Designing a nanobody against a plasmid stabilization system protein

This site poses a problem of mixed chemistry. Its helices and strands place greasy leucine, isoleucine and valine side chains among lysines and glutamates, so a binder must cover nonpolar surface without burying charges that have no partner. The target is a plasmid stabilization system protein, and the binder is a 121-residue nanobody.

Target sequence: MSRTILLEKHALKFLEKLDKDTACRIVEKLERLENDSIPPDARKLISLKQSSYRIRVGDYRILYRIEKDSIVVFSINKRSVVYKR

Starting nanobody: QVQLVESGGGLVQAGGSLRLSCAASGYTSDIIWVGWFRQAPGKEREGVAAMSRRSNLILYADSVKGRFTISRDKGKNTVYLQMDSLKPEDTATYYCAALTGVLFRRYVDHWGQGTQVTVSS

Here is the predicted structure of the unmutated complex.
Amino acid sequence: MSRTILLEKHALKFLEKLDKDTACRIVEKLERLENDSIPPDARKLISLKQSSYRIRVGDYRILYRIEKDSIVVFSINKRSVVYKR
Amino acid sequence: QVQLVESGGGLVQAGGSLRLSCAASGYTSDIIWVGWFRQAPGKEREGVAAMSRRSNLILYADSVKGRFTISRDKGKNTVYLQMDSLKPEDTATYYCAALTGVLFRRYVDHWGQGTQVTVSS
Repeated sequence: MSRTILLEKHALKFLEKLDKDTACRIVEKLERLENDSIPPDARKLISLKQSSYRIRVGDYRILYRIEKDSIVVFSINKRSVVYKR
Repeated sequence: QVQLVESGGGLVQAGGSLRLSCAASGYTSDIIWVGWFRQAPGKEREGVAAMSRRSNLILYADSVKGRFTISRDKGKNTVYLQMDSLKPEDTATYYCAALTGVLFRRYVDHWGQGTQVTVSS
């Protein structure tokens, strides 16, 4: 049985706002988690209680956690150049 | 040229199960996902589950996680939706859909005609 990737509501809504090309690139990266849930570029988020990781696609950070039967993407954000006007 | 034919809908009591099938043909090279959407009366059509054509990546709406399972027939262009623990709020017309993008509704290229699922209390 393949791993199920679930996007929590906030991550799903963020992904839906992106242009097609950016959304496709992010989903392609998520597809690779099927074969390797902790790829070499993943960084563990030590401050979180569950096994949680960050991966990147361009300027975007994707945060996910590994649960018993699934990978749960709980955040997708653009990298923190957030103070630009 | 893409053709999607759904079957398996019906009337079922709450707690029951149904299995929907979608026979597909004529995919173009830009069709990347196949999945299921549903539309209840007076509501917008919403994504239920989708499966990548090129990997085992599967997406579910939160409302159906753990109750519905999407799958496909190996070697055939048939996609299934196994629906267990059905609730009255699952009542809707269910549509098979072929998608050119990675998001549910926004990138649907082709819709099937739909099959009715009615869950009685």

Every structure and every change in binding here comes from prediction, not measurement. Residues are numbered sequentially along each chain, not by an antibody scheme. Each round mutates the parent sequence, meaning the best design so far, and is compared with it.

1. The starting nanobody has no reliable placement on the target, so Ser55 and Asn56, in its CDR2 loop, have no known partners. If S55H and N56Y go into the binder, is the complex more or less stable? Less stable, by prediction, and the parent sequence stays. Both small polar side chains become rings, but the placement remains uncertain, and neither mutation can be blamed alone.

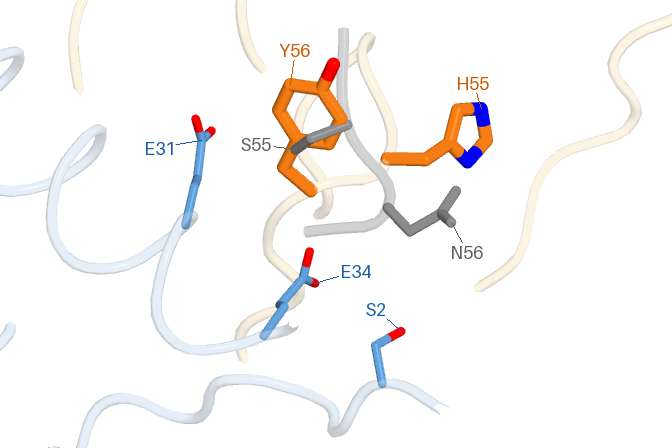
S55H and N56Y with the target's Ser2, Glu31 and Glu34; in close-ups, old side chains are gray, new ones orange and target residues blue. In every panel, a dashed line is a polar contact in that particular model; the description keeps to bonds found in a majority of the models.

2. Arg106, in CDR3, likewise has no contacts that can be trusted. What is the net effect of R106Y on binding? A predicted net loss, so arginine stays. Tyrosine trades a flexible positive side chain for a neutral ring, but with no dependable model of the complex, the contacts offer no explanation.

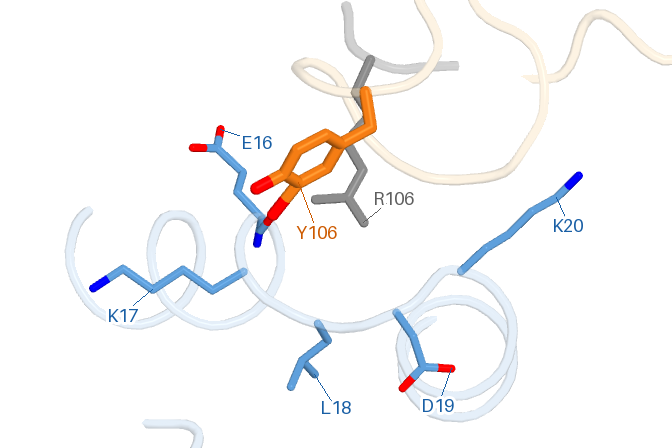
R106Y with the target's stretch from Glu16 to Lys20.

3. Leu57, in CDR2, has no established partner either. Does the L57W variant bind more tightly or more loosely than the parent sequence? More loosely, according to the prediction, and it is dropped. The binder still finds no convincing position. Tryptophan may be too bulky here, though that is a guess.

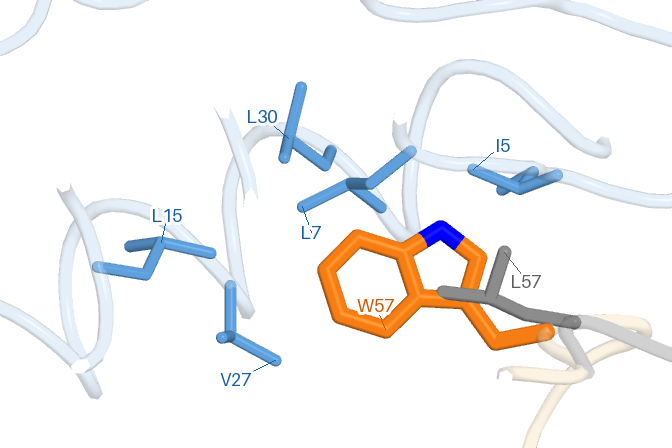
L57W, with the old binder laid onto the new pose, and the target's Ile5, Leu7, Leu15, Val27 and Leu30.

4. Leu103 is a greasy CDR3 residue, also without assignable contacts. Would L103D make the complex more or less stable? More stable, as computed, and the variant becomes the parent sequence. The binder now has a credible placement, with Asp103 just grazing the target's Glu16. Two acids should not attract, so that contact does not explain the gain. The loop may simply prefer a small polar residue here to leucine.

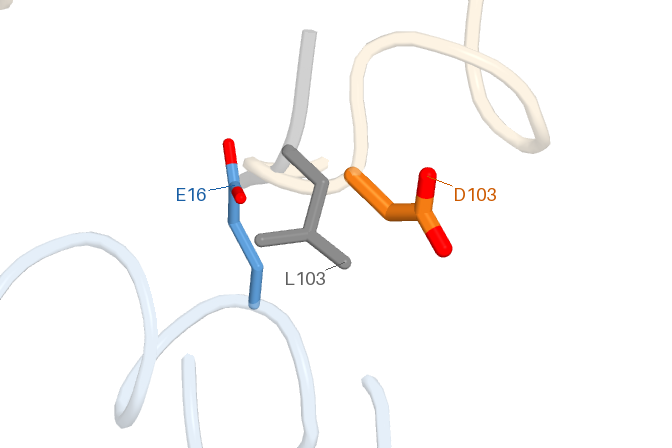
L103D, with the old binder laid onto the new pose, and the target's Glu16.

5. Trp33, in CDR1, rests against the target's Val27, and Tyr107, in CDR3, against the target's Lys20. What is the net effect of W33F together with Y107N? A large predicted gain, and both are carried forward. Phe33 still covers the valine, while Asn107 only brushes the lysine. The smaller side chains may let the binder settle better against the helix bearing both target residues, but the credit cannot be divided.

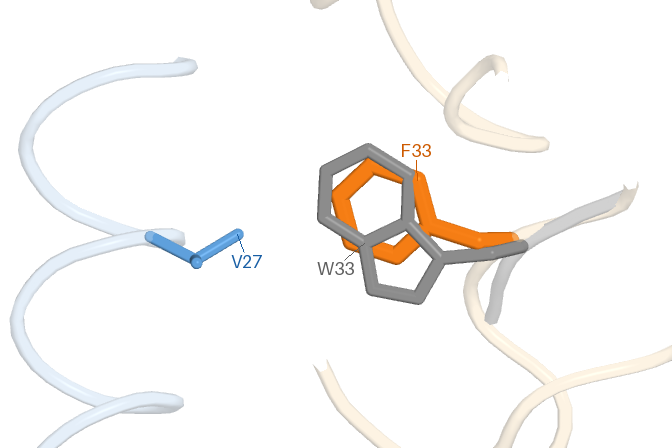
W33F with the target's Val27.

6. Ile58, in CDR2, lies against the target's Thr4 and Leu6 and forms a backbone-to-backbone hydrogen bond with the target's Ile5. Does I58L bind more tightly or more loosely? Neither: it is predicted to bind about as well, and isoleucine stays. Leucine keeps all these contacts. The backbone pairing needs no particular side chain, and the two isomers probably cover this strand similarly.

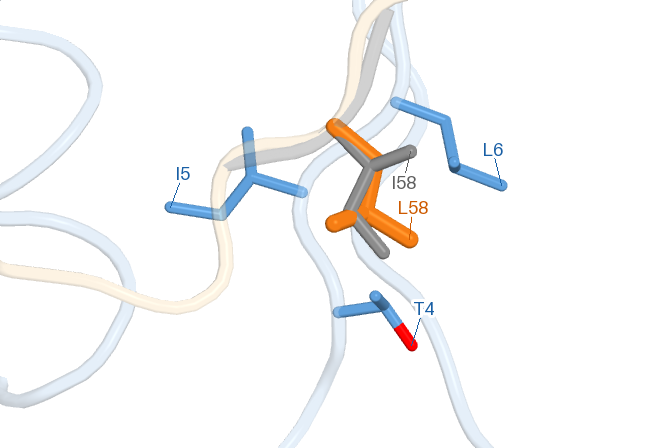
I58L with the target's Thr4, Ile5 and Leu6.

7. Ser55 sits against the target's Glu31 and hydrogen-bonds to it. With S55G, is the complex more or less stable? Less stable in the model, so serine stays. Gly55 makes no lasting contact. The binder also loses Arg54's salt bridge to the target's Glu31, Asn56's backbone hydrogen bond to the target's Glu34 and Tyr60's packing on the target's Leu6. New contacts, from its Ile32 to the target's Cys24 and its Asn56 to the target's Glu31, do not compensate. The serine hydroxyl probably helps organize this polar cluster.

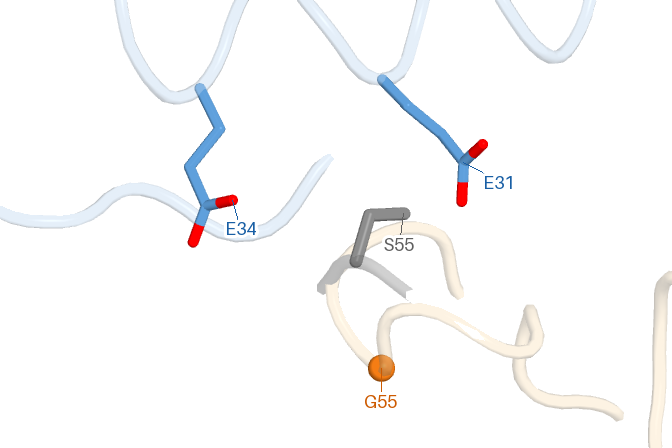
S55G with the target's Glu31 and Glu34.

8. Leu59, in CDR2, nestles against the target's Leu7 and Leu12, while Phe104, in CDR3, skims the target's Glu16. What do L59M and F104E together do to binding? They bring a large predicted loss and are discarded. The binder shifts: Met59 touches only the target's Leu7, Glu104 holds no contact, and the binder's Asp62 loses its salt bridge to the target's Lys9. Poorer nonpolar packing or an added acid near the target's Glu16 could be responsible, and this round cannot separate them.

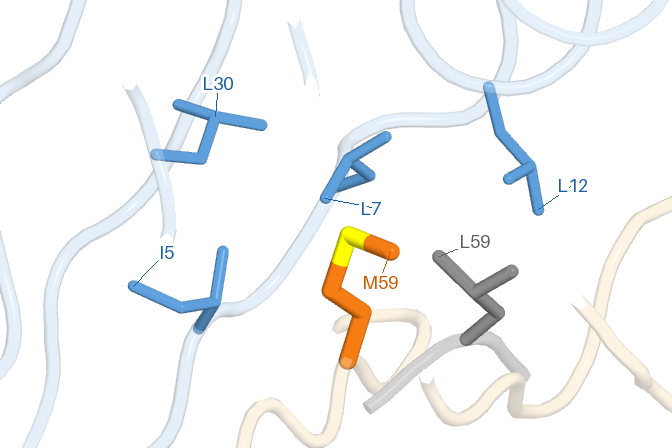
L59M with the target's Ile5, Leu7, Leu12 and Leu30.

9. The parent sequence still has Leu59 against those two target leucines. Does L59E alone bind more tightly or more loosely? Far more loosely, the prediction says, and leucine is kept. The variant no longer has a trustworthy placement. The likely reason is that a carboxylate must give up water to enter this greasy patch and finds no partner there.

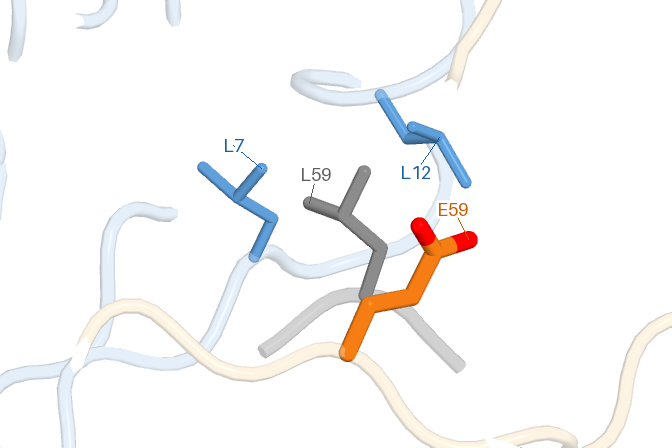
L59E with the target's Leu7 and Leu12.

10. Ser55 bonds to the target's Glu31, and Ile58 runs along the target's strand from Thr4 to Leu6. If S55G and I58F go in together, is the complex more or less stable? It is computed to be less stable, and neither is kept. Phe58 preserves the strand contacts, but Gly55 again loses the glutamate. Among other rearrangements, the binder's Leu57 gains contact with the target's Leu7, and its Thr100 loses a hydrogen bond to the target's Lys20. Since S55G is unfavorable alone, phenylalanine need not be at fault.

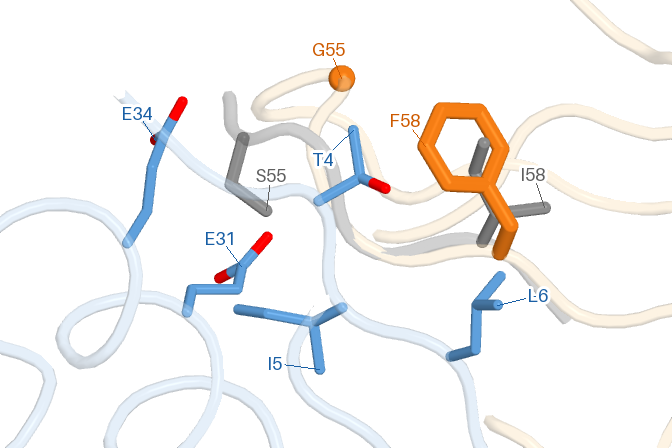
S55G and I58F with the target's Thr4, Ile5, Leu6, Glu31 and Glu34.

11. Thr100, in CDR3, hydrogen-bonds to the target's Lys20. What is the net effect of T100R? A large loss in predicted binding, so threonine stays. Arg100 finds no stable partner, while the binder's Asp103 and the backbone of its Phe104 both engage the target's Glu16, the first as a like charge and the second by a hydrogen bond. A short hydroxyl side chain can accept a bond from lysine, whereas a long positive one probably repels it or fits poorly.

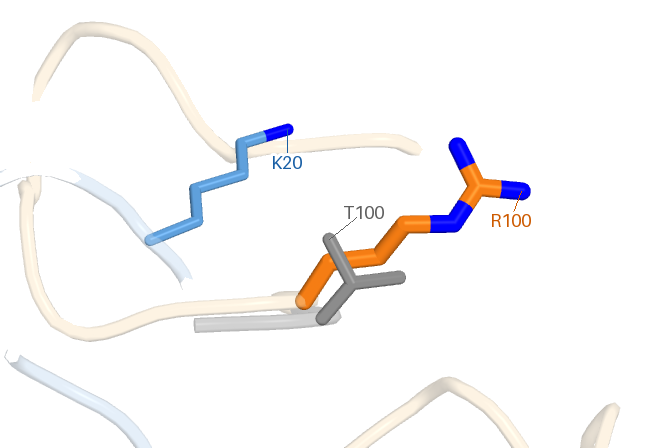
T100R with the target's Lys20.

12. Arg54, in CDR2, leans on the target's Glu31 and forms a salt bridge with it. Does R54L bind more tightly or more loosely? It is expected to bind more loosely, and arginine is retained. Leu54 keeps no consistent contact. A hydrocarbon side chain cannot pair with a carboxylate, so the missing bridge is the likely cause.

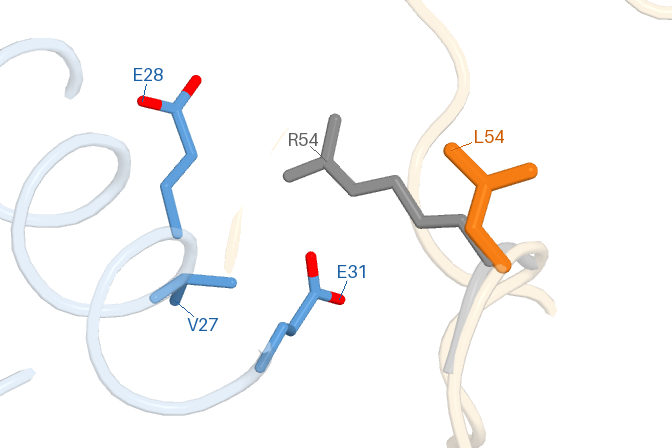
R54L with the target's Val27, Glu28 and Glu31.

13. Phe104 has only a glancing contact with the target's Glu16. Would F104Q make the complex more or less stable? More stable, by prediction, and it enters the parent sequence. The contacts do not show why. Gln104 has no regular partner, the binder's Leu59 leaves the target's Leu7, and its Asp62 loses the bridge to the target's Lys9. Perhaps a neutral amide suits this charged surface better than a little-used aromatic ring.

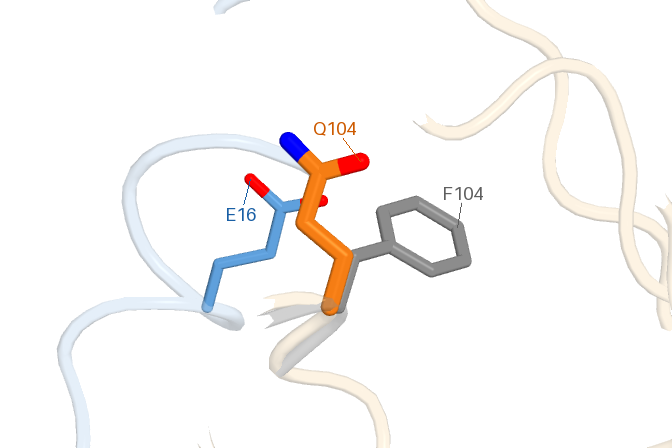
F104Q with the target's Glu16.

14. Asn56 pairs its backbone with the target's Ile5, and it touches the target's Glu34 and hydrogen-bonds to it through both backbone and side chain. What is the net effect of N56Y on its own? A net loss in modelled binding, so asparagine stays. Tyr56 keeps the packing and backbone bonds but not the side-chain bond. That bond probably matters, since the loss comes even though the binder's Asp62 regains its bridge to the target's Lys9.

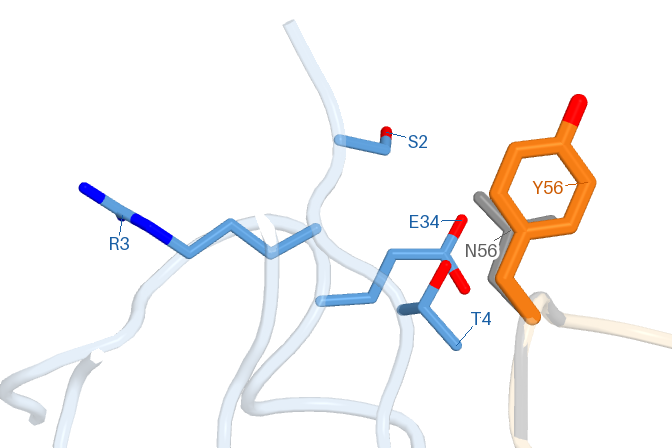
N56Y with the target's Ser2, Arg3, Thr4 and Glu34.

15. Arg105, in CDR3, makes no sustained contact with the target. Does R105P bind more tightly or more loosely? More tightly, as predicted, and the variant becomes the parent sequence. Pro105 has no lasting contact either, but the binder's Gln104 now hydrogen-bonds to the target's Glu16, and its Asp103 presses against that residue despite their like charges. Proline restricts the backbone and may hold the loop in a useful shape.

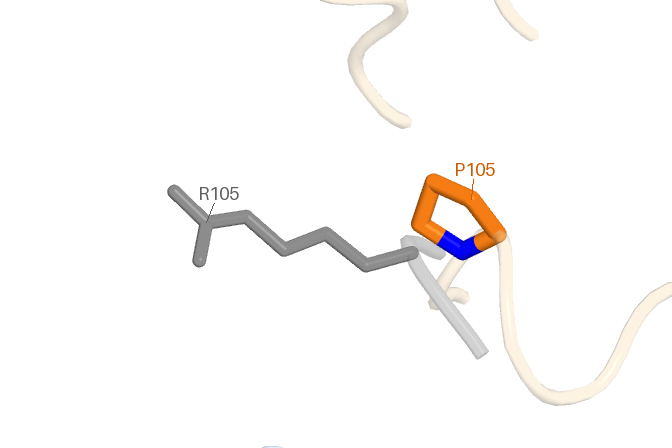
R105P, with no target residue close enough to be drawn.

16. Asp103 now lies against the target's Glu16, acid beside acid. With D103T, is the complex more or less stable? About equally stable in the prediction, so aspartate stays. Thr103 hydrogen-bonds to the glutamate, and the binder's Leu59 regains the target's Leu7. These apparent improvements bring no clear gain, which suggests that either small polar residue serves here.

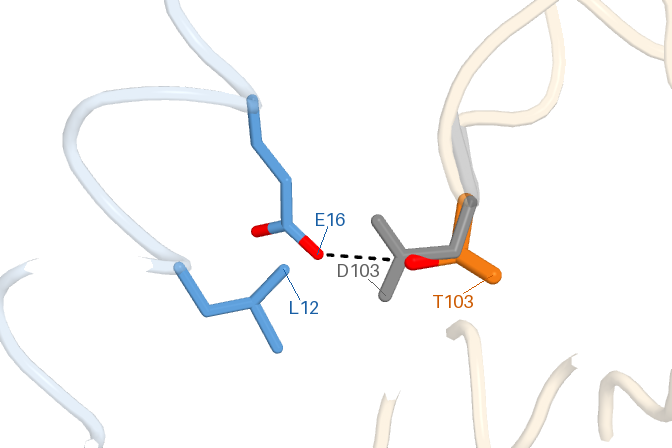
D103T with the target's Leu12 and Glu16.

The best design is the one from round 15, carrying W33F, L103D, F104Q, R105P and Y107N. It is predicted to bind far better than the start, with a confidently modelled interface.

Final nanobody: QVQLVESGGGLVQAGGSLRLSCAASGYTSDIIFVGWFRQAPGKEREGVAAMSRRSNLILYADSVKGRFTISRDKGKNTVYLQMDSLKPEDTATYYCAALTGVDQPRNVDHWGQGTQVTVSS

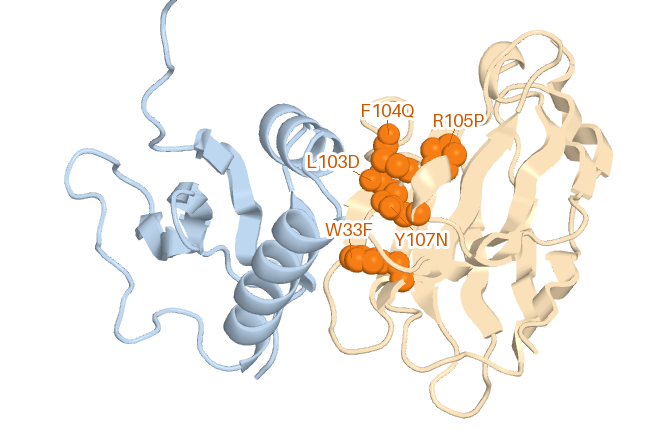
The final complex, with the target pale blue, the binder pale orange and side chains that differ from the start as orange spheres.

What does this target want from a binder? The predictions favor a CDR2 that pairs with the target's strand, through backbone bonds from Asn56 and Ile58 to the target's Ile5, with isoleucine or leucine at binder position 58. They favor nonpolar cover from Phe33 and Leu57 over the target's Val27, and from Leu59 over the target's Leu12. The acids call for polar partners: the binder's Ser52, Arg54 and Ser55 for the target's Glu31, and its Asn56 for the target's Glu34.

In CDR3, the predictions favor Thr100 facing the target's Lys20, a small polar residue at 103 and glutamine at 104 beside the target's Glu16, and proline at 105. The binder's Arg106 also bonds to the target's backbone at Glu16 and Leu18. They argue against an acid at binder position 59, arginine at 100, larger aromatic replacements at 56, 57 or 106, and stripping the polar groups from 54 or 55.